Engineer: The surface in question is a stretch of strands and neighbouring loops on the bacterial sulfur carrier protein CysO, covered by an antibody Fv.

The target is: MSATLRLPAVLARAAGGTTVHEVRGATVGEVVAEVAGRFPELGTRLRDARGEPYPYVMFYLDDEDIRFQQGFATPVPDGAEIVVVPAIAGG

The starting Fv is: VH: QVQLVQSGAEVKKPGASVKVSCKASGYMFLNFFPHWVRQAPGQGLEWMGRIMPVIEHAKYAPRLQDRVTMTRDTSTSTVYMELSSLRSEDTAVYYCARMMFGAPGDYWGQGTTVTVSS VL: DVVMTQSPLSLPVTLGQPASISCKSSQSLVSSSGNTNLHWFQQRPGQSPRRLIYKANNRDSGVPDRFSGSGSGTDFTLKISRVEAEDVGVYYCMQHIKSLITFGQGTRLEIK

The two are predicted to dock like this:
Amino acid sequence: MSATLRLPAVLARAAGGTTVHEVRGATVGEVVAEVAGRFPELGTRLRDARGEPYPYVMFYLDDEDIRFQQGFATPVPDGAEIVVVPAIAGG
Amino acid sequence: QVQLVQSGAEVKKPGASVKVSCKASGYMFLNFFPHWVRQAPGQGLEWMGRIMPVIEHAKYAPRLQDRVTMTRDTSTSTVYMELSSLRSEDTAVYYCARMMFGAPGDYWGQGTTVTVSS
Amino acid sequence: DVVMTQSPLSLPVTLGQPASISCKSSQSLVSSSGNTNLHWFQQRPGQSPRRLIYKANNRDSGVPDRFSGSGSGTDFTLKISRVEAEDVGVYYCMQHIKSLITFGQGTRLEIK
């Protein structure tokens, strides 16, 4: 299955400067692992050493925060869009 | 407290454009995705689109995508909806909203009346 | 496109009696994560809309417990156990699939 990963500019610098990536994985966690394999620096910004999401990095699957779903175990349907949003203080 | 305060009423002629603003306060602006919903007189609600302010990424209702543009200004915590090539059927109240689908917390602006008349 | 069909479109109700509003979608609203992407909104006369129920059966903050949502798949119901005067308004169901949103036509609830 194929999905789109969208990154803010601050994270895209760790991913070859590209903000939109075609990605694969059955779950959000698998998508993150796949993209971390291509861009190790990005991987360290998306998940901790245990492979868990940082509390200050939000993941939206088709506009819904995965924390209100199954976290990194959240299934990713074909054609889905995942957006990564670092928590931004003082917005 | 969360507030969404919209710009004032507009009167426009057919063929013109309108740009409605929605200023957010009381929450982390870049962490939420404002939506725009309009309502013609005596009619139901019509979703127009939403914007992700952190990356300025918008998605629009297919019926409107050729005429609607959504932008934001992060320094003022404001989102904008611009509708071009106005027609009389675009006469409506335009709402901005912060909608969350997986958790409680639903906030709407007061609405902006746009009247398109010849 | 996902079509949302409400019935009835007009619902006169006696104060204190129950009310029930149906919403049917042209396709299943169950996501791959098992969540149901169906929500209910109320619009009182002269006011902005307000969400009552999210994900089919969860009440939003401050919504009285006389409101409940049920259903799954394509058939959904909003119930008001005992209608009060403040419940007058128009009720909309709403779906979101792949970030696209459509509303039902609305059901006007009036006190008879």

Analyst: All structures and binding outcomes here are computed predictions, not assay measurements. H: and L: mark the antibody's heavy and light chains, unprefixed residues are CysO's, and numbering runs sequentially along each chain.

Engineer: The first round combines H:L30Q, L:N35H and L:K55Y. H:Leu30 rests on Ile88, L:Asn35 grazes Glu64, Phe68 and Gln69, and L:Lys55 salt-bridges Glu64. How does affinity change?

Analyst: It is predicted to stay level, so the starting design remains the baseline. L:His35 hydrogen-bonds to the Phe68 backbone and L:Tyr55 to Glu64, perhaps offsetting the lost salt bridge and looser Ile88 contact.

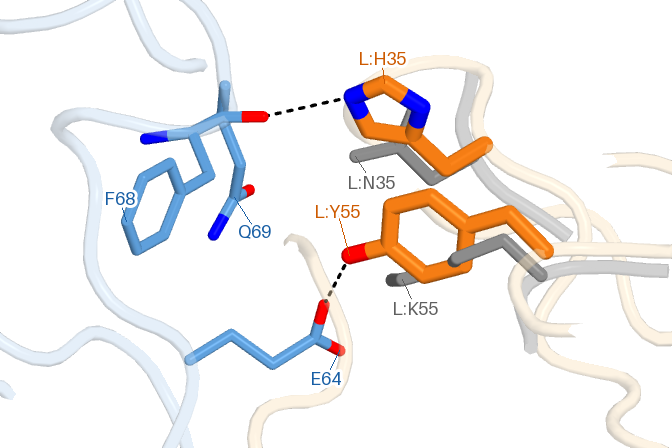
L:N35H and L:K55Y near Glu64, Phe68 and Gln69, with old side chains gray, new ones orange and target residues blue. These views use one predicted model apiece and draw its polar contacts as dashes; only those that persist from model to model count as bonds in the text.

Engineer: H:Phe33, in CDR-H1, lies against Tyr60 and Asp63. Does H:F33Y outperform the baseline?

Analyst: No, it is predicted to underperform. Tyrosine keeps both contacts, but H:His57 loses its hydrogen bond to Arg6, so the cost may be indirect.

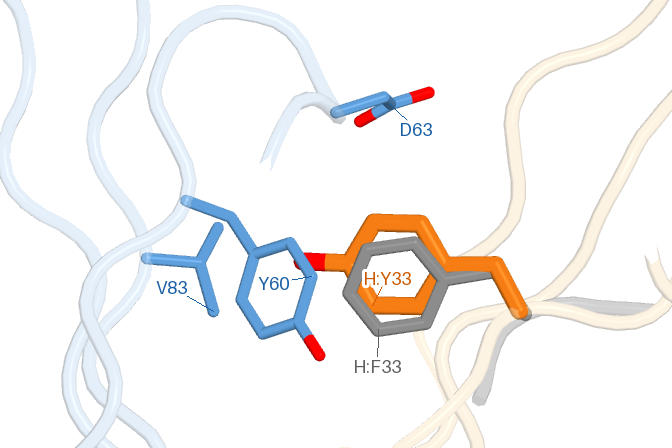
H:F33Y with Tyr60, Asp63 and Val83.

Engineer: Is binding enhanced by L:N35S, shortening the CDR-L1 asparagine that grazes Glu64, Phe68 and Gln69?

Analyst: No, modelled binding is essentially unaltered. Serine makes no lasting contact, suggesting those glancing touches contribute little.

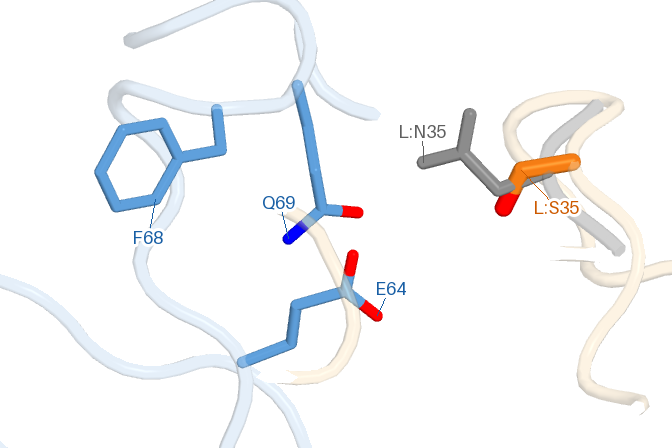
L:N35S with Glu64, Phe68 and Gln69.

Engineer: H:Met28, in CDR-H1, leans on Ala89. What does H:M28L do to affinity?

Analyst: The prediction leaves it unchanged. Leucine only brushes Gly90, so the Ala89 contact looks dispensable.

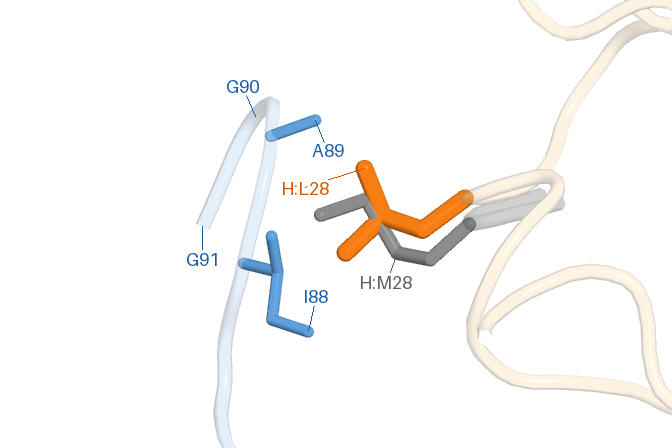
H:M28L beside Ile88 through Gly91.

Engineer: H:Asn31 touches Met58 and bonds to Tyr60 through its own backbone, while H:Phe33 meets Tyr60 and Asp63. Does H:N31W with H:F33K beat the baseline?

Analyst: No, computed binding is weaker. Tryptophan reaches Met58 and Ala87, and lysine bonds to the Asp63 backbone. Both positions let go of Tyr60, a plausible cause.

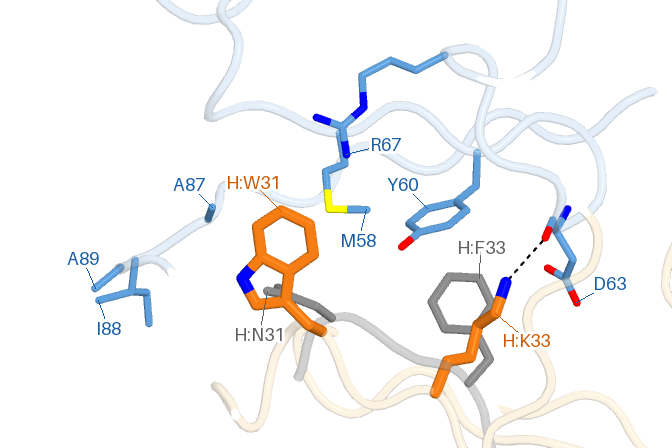
H:N31W and H:F33K with Met58, Tyr60, Asp63 and Ala87.

Engineer: Is binding enhanced by H:L30I, where leucine rests on Ile88?

Analyst: No, it is predicted to stay much the same. Isoleucine offers Ile88 a similar hydrophobic surface.

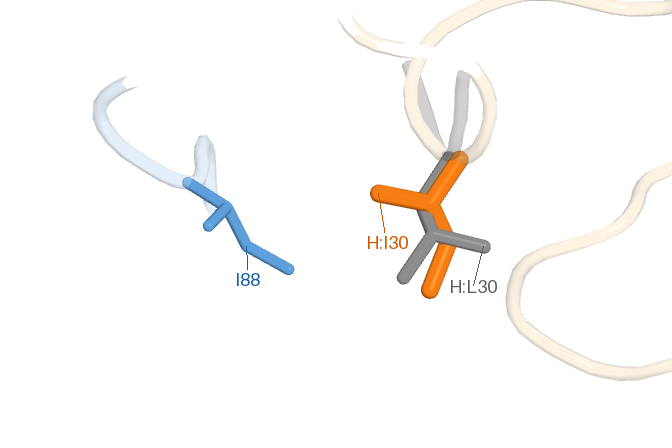
H:L30I with Ile88.

Engineer: H:Val54, in CDR-H2, sits on Val85, and L:Asn37 skims Glu64. How do H:V54W and L:N37H change affinity?

Analyst: They are expected to lower it. Tryptophan spreads over Pro8, Val85, Pro86 and Ile88, and histidine hydrogen-bonds to Glu64, but L:Lys55 loses its salt bridge there. That loss is tolerated in the first round, so the contacts give no clear explanation.

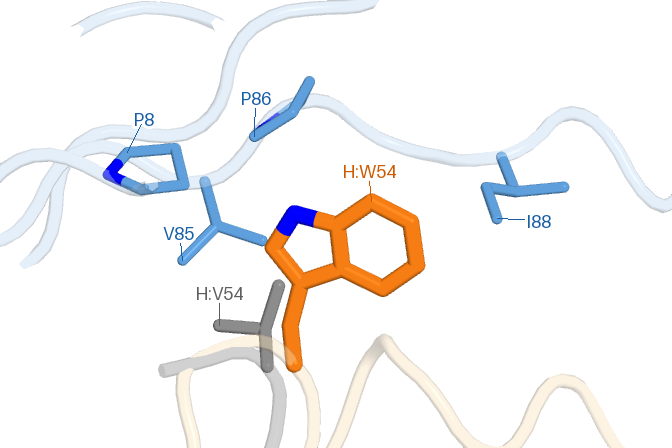
H:V54W with Pro8, Val85, Pro86 and Ile88.

Engineer: H:Arg50 salt-bridges Asp63 and Glu81, H:His57 bonds to Arg6, and L:Ser99 bonds to Asp63 and the Asp62 backbone. Does a variant with H:R50W, H:H57Y and L:S99M outperform the baseline?

Analyst: No, it is predicted to bind far worse, and its placement is too uncertain to assign contacts. Stripping polar partners from an acidic patch is a likely reason, though no single substitution can be blamed.

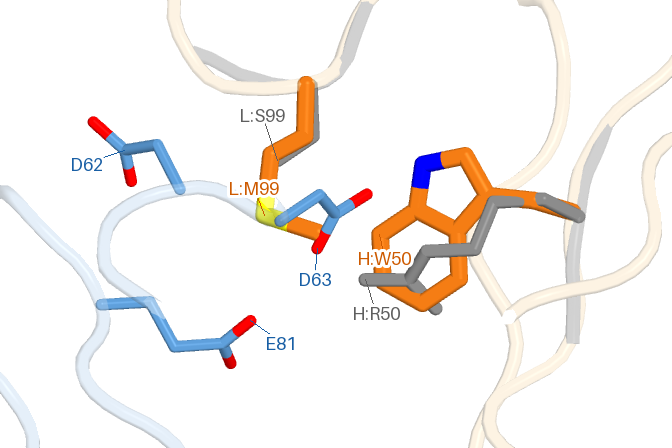
L:S99M and H:R50W laid onto the earlier design's pose, with Asp62, Asp63 and Glu81.

Engineer: H:Val54 contacts Val85, and L:Lys98, in CDR-L3, just reaches Asp62 and Asp78. Is binding enhanced by H:V54M with L:K98R?

Analyst: Yes, predicted binding improves, and both enter the baseline. Methionine spans Val85 and Ile88. Arginine salt-bridges Asp62 and bonds to the Asp78 and Gly79 backbones, as its broad guanidinium group allows. Either substitution could explain the gain, which comes despite lost hydrogen bonds from H:Asn31 to Tyr60 and L:Ser99 to Asp63.

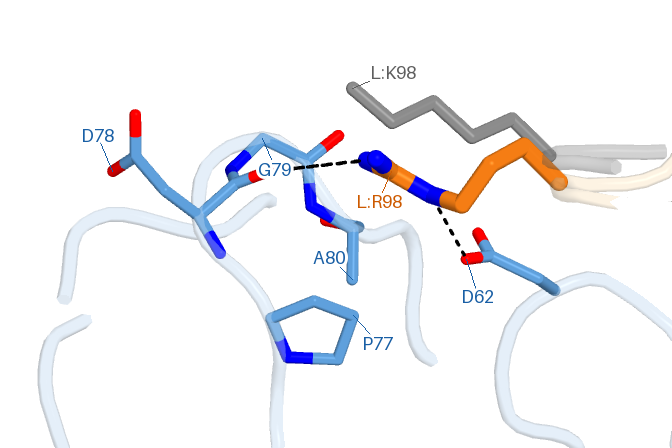
L:K98R with Asp62, Asp78 and Gly79.

Engineer: Now H:Met52 touches Asp63 and Val83, H:His57 bonds to Arg6 and Glu81, and L:Ser99 touches Asp63. How do H:M52R, H:H57A and L:S99K affect affinity?

Analyst: Computed affinity falls sharply. H:Arg52 pairs with Asp63 and Glu81, and L:Lys99 meets Asp62, but alanine loses the histidine's bonds and H:Lys59 loses its bridge to Glu81. The added charges may merely compete with existing partners.

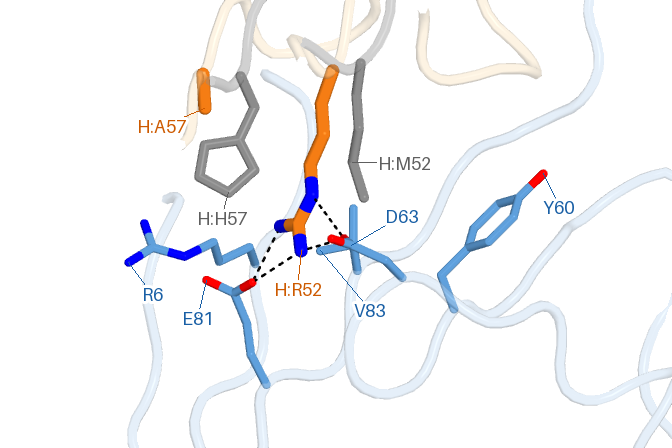
H:M52R and H:H57A with Arg6, Asp63, Glu81 and Val83.

Engineer: H:Met28 lies along Ile88, Gly90 and Gly91, H:Asn31 bonds to the Ile88 backbone, and L:Ser32 bonds to the Pro75 backbone and touches Pro77. Do H:M28T, H:N31F and L:S32Y together outperform the baseline?

Analyst: No, the two are predicted to perform alike. Phenylalanine covers Met58, Val85, Ala87 and Ile88, while threonine hardly reaches Ile88 and tyrosine keeps only Pro77. Gains and losses may cancel.

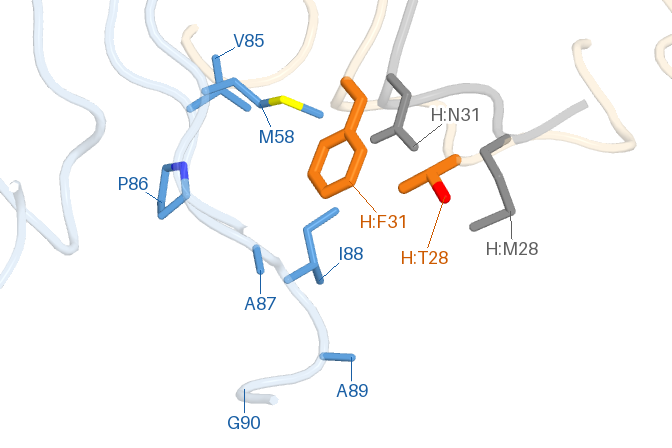
H:N31F and H:M28T with Met58, Val85, Ala87 and Ile88.

Engineer: H:Asn31 bonds to the Ile88 backbone, H:Met54 covers Val85 and Ile88, and L:Arg98 holds Asp62, Asp78 and Gly79. Is binding enhanced by H:N31T, H:M54V and L:R98Y?

Analyst: No, modelled binding is diminished. Threonine meets Met58 and Tyr60, valine touches Pro8 and Val85, and tyrosine finds no stable partner. Losing the arginine's network, the Ile88 contacts or both may be responsible.

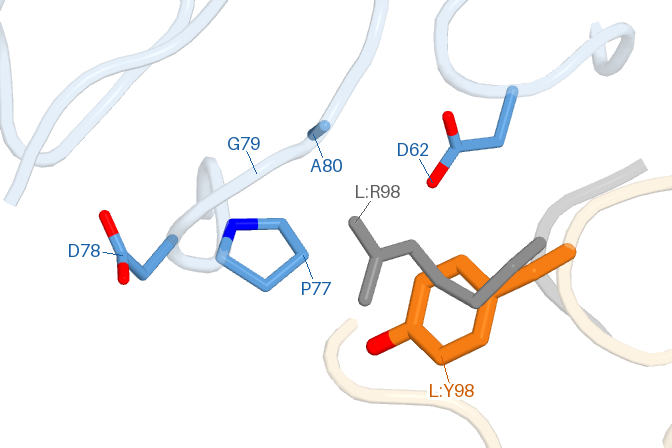
L:R98Y with Asp62, Asp78 and Gly79.

Engineer: L:Ser33 bonds to Gln69 and Gln70, and L:Arg98 has that same network. How do L:S33G and L:R98K change affinity?

Analyst: It is expected to hold steady, and the baseline stands. Glycine keeps the backbone bond to Gln70, and lysine bonds only to the Asp78 backbone. Arginine therefore seems not to be essential, although contacts around Glu64 also rearrange and might compensate.

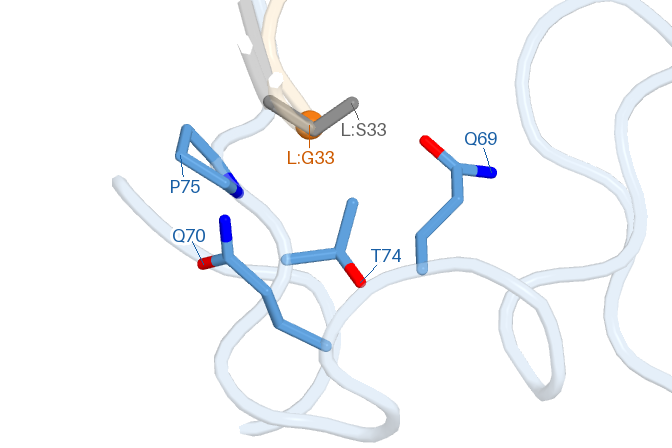
L:S33G with Gln69, Gln70, Thr74 and Pro75.

Engineer: H:Met28 lies along the target's tail from Ile88, H:Phe33 against Tyr60, and H:Met100, in CDR-H3, against Phe68. Does combining H:M28A, H:F33Y and H:M100I outperform the baseline?

Analyst: Yes, it is predicted to bind better, and all three carry forward. Alanine leaves the tail, tyrosine hydrogen-bonds to Asp63, and isoleucine keeps Phe68. H:Asn31 also gains contacts with Met58, Tyr60 and Val85, so CDR-H1 may settle differently. Since H:F33Y alone fares worse in the starting design, any benefit from it appears to depend on context.

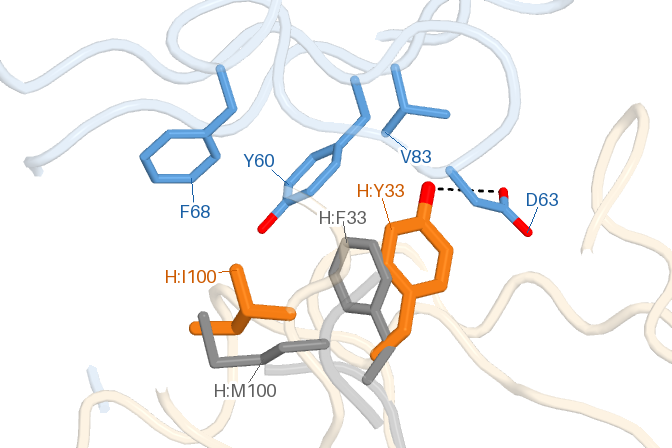
H:F33Y and H:M100I with Tyr60, Asp63 and Phe68.

Engineer: H:Met99, in CDR-H3, has no persistent target contact. Is binding enhanced by H:M99L?

Analyst: Yes, computed binding is enhanced, and it joins the baseline. Leucine also stays off the target, while H:Asn31 gains contact with Ala87. Better internal support for the loops is possible, but the contacts leave the cause open.

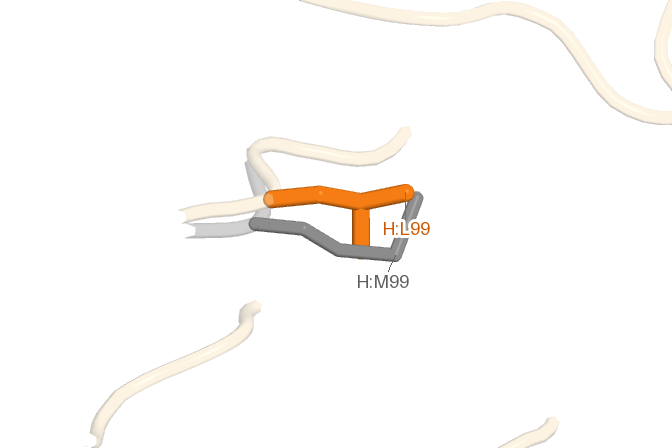
H:M99L, with no target residue close enough to draw.

Engineer: H:Asn31 now engages Met58, Tyr60, Val85, Ala87 and Ile88. L:Ser33 bonds to Gln69 and Gln70, and L:Arg98 to Asp62, Asp78 and Gly79. How do H:N31V, L:S33Q and L:R98S change affinity?

Analyst: They are predicted to lower it, so none is kept. Valine loses Ala87 and the Ile88 backbone bond, glutamine keeps the Gln69 bond and leans on Gln70 and Pro75, and serine scarcely reaches Asp62. The lost polar contacts are a likely cost.

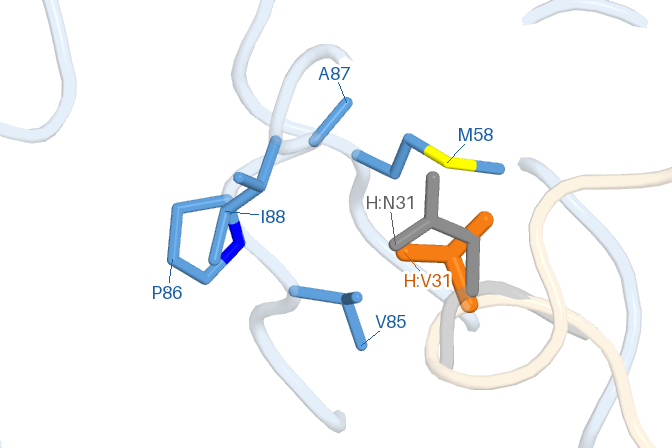
H:N31V with Met58, Val85, Ala87 and Ile88.

Engineer: Which design is best overall?

Analyst: The one carrying H:M28A, H:F33Y, H:V54M, H:M99L, H:M100I and L:K98R. It is predicted to bind far better than the start, with a confidently modelled interface.

Its sequence is: VH: QVQLVQSGAEVKKPGASVKVSCKASGYAFLNFYPHWVRQAPGQGLEWMGRIMPMIEHAKYAPRLQDRVTMTRDTSTSTVYMELSSLRSEDTAVYYCARLIFGAPGDYWGQGTTVTVSS VL: DVVMTQSPLSLPVTLGQPASISCKSSQSLVSSSGNTNLHWFQQRPGQSPRRLIYKANNRDSGVPDRFSGSGSGTDFTLKISRVEAEDVGVYYCMQHIRSLITFGQGTRLEIK

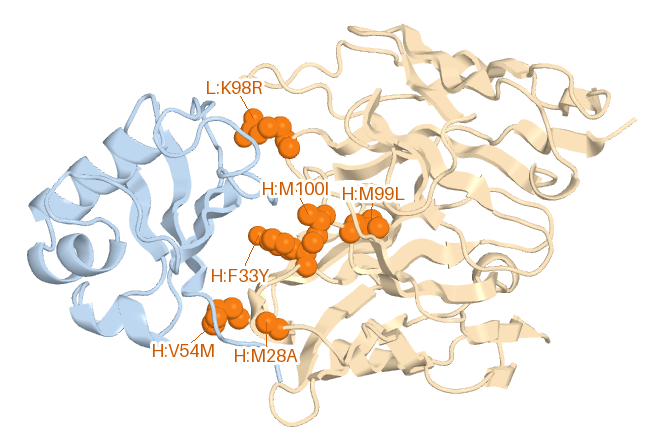
The final complex, with CysO pale blue, the Fv pale orange and side chains that differ from the start as orange spheres.

Engineer: What does this target want from a binder?

Analyst: The predictions favor hydrophobic cover for Pro8, Val83, Val85 and Ile88, supplied by H:Met52, H:Met54 and H:Ile55, and for Phe68, supplied by H:Ile100 and H:Ala103. They favor an aromatic ring at H:33 against Tyr60, with H:Asn31 bonding alongside, and leucine over methionine at H:99, off the contact surface.

The acidic residues suit well-placed basic or polar partners: H:Arg50, H:His57, H:Lys59 and L:Ser99 around Asp63 and Glu81, and arginine or lysine at L:98 near Asp62 and Asp78. Positions H:28, H:30 and L:35 look tolerant.

The predictions disfavor replacing that polar network with bulky or extra charged residues, giving up the positive charge at L:98, and placing lysine at H:33 or tryptophan at H:31 or H:54, though each of these warnings rests on substitutions made in combination.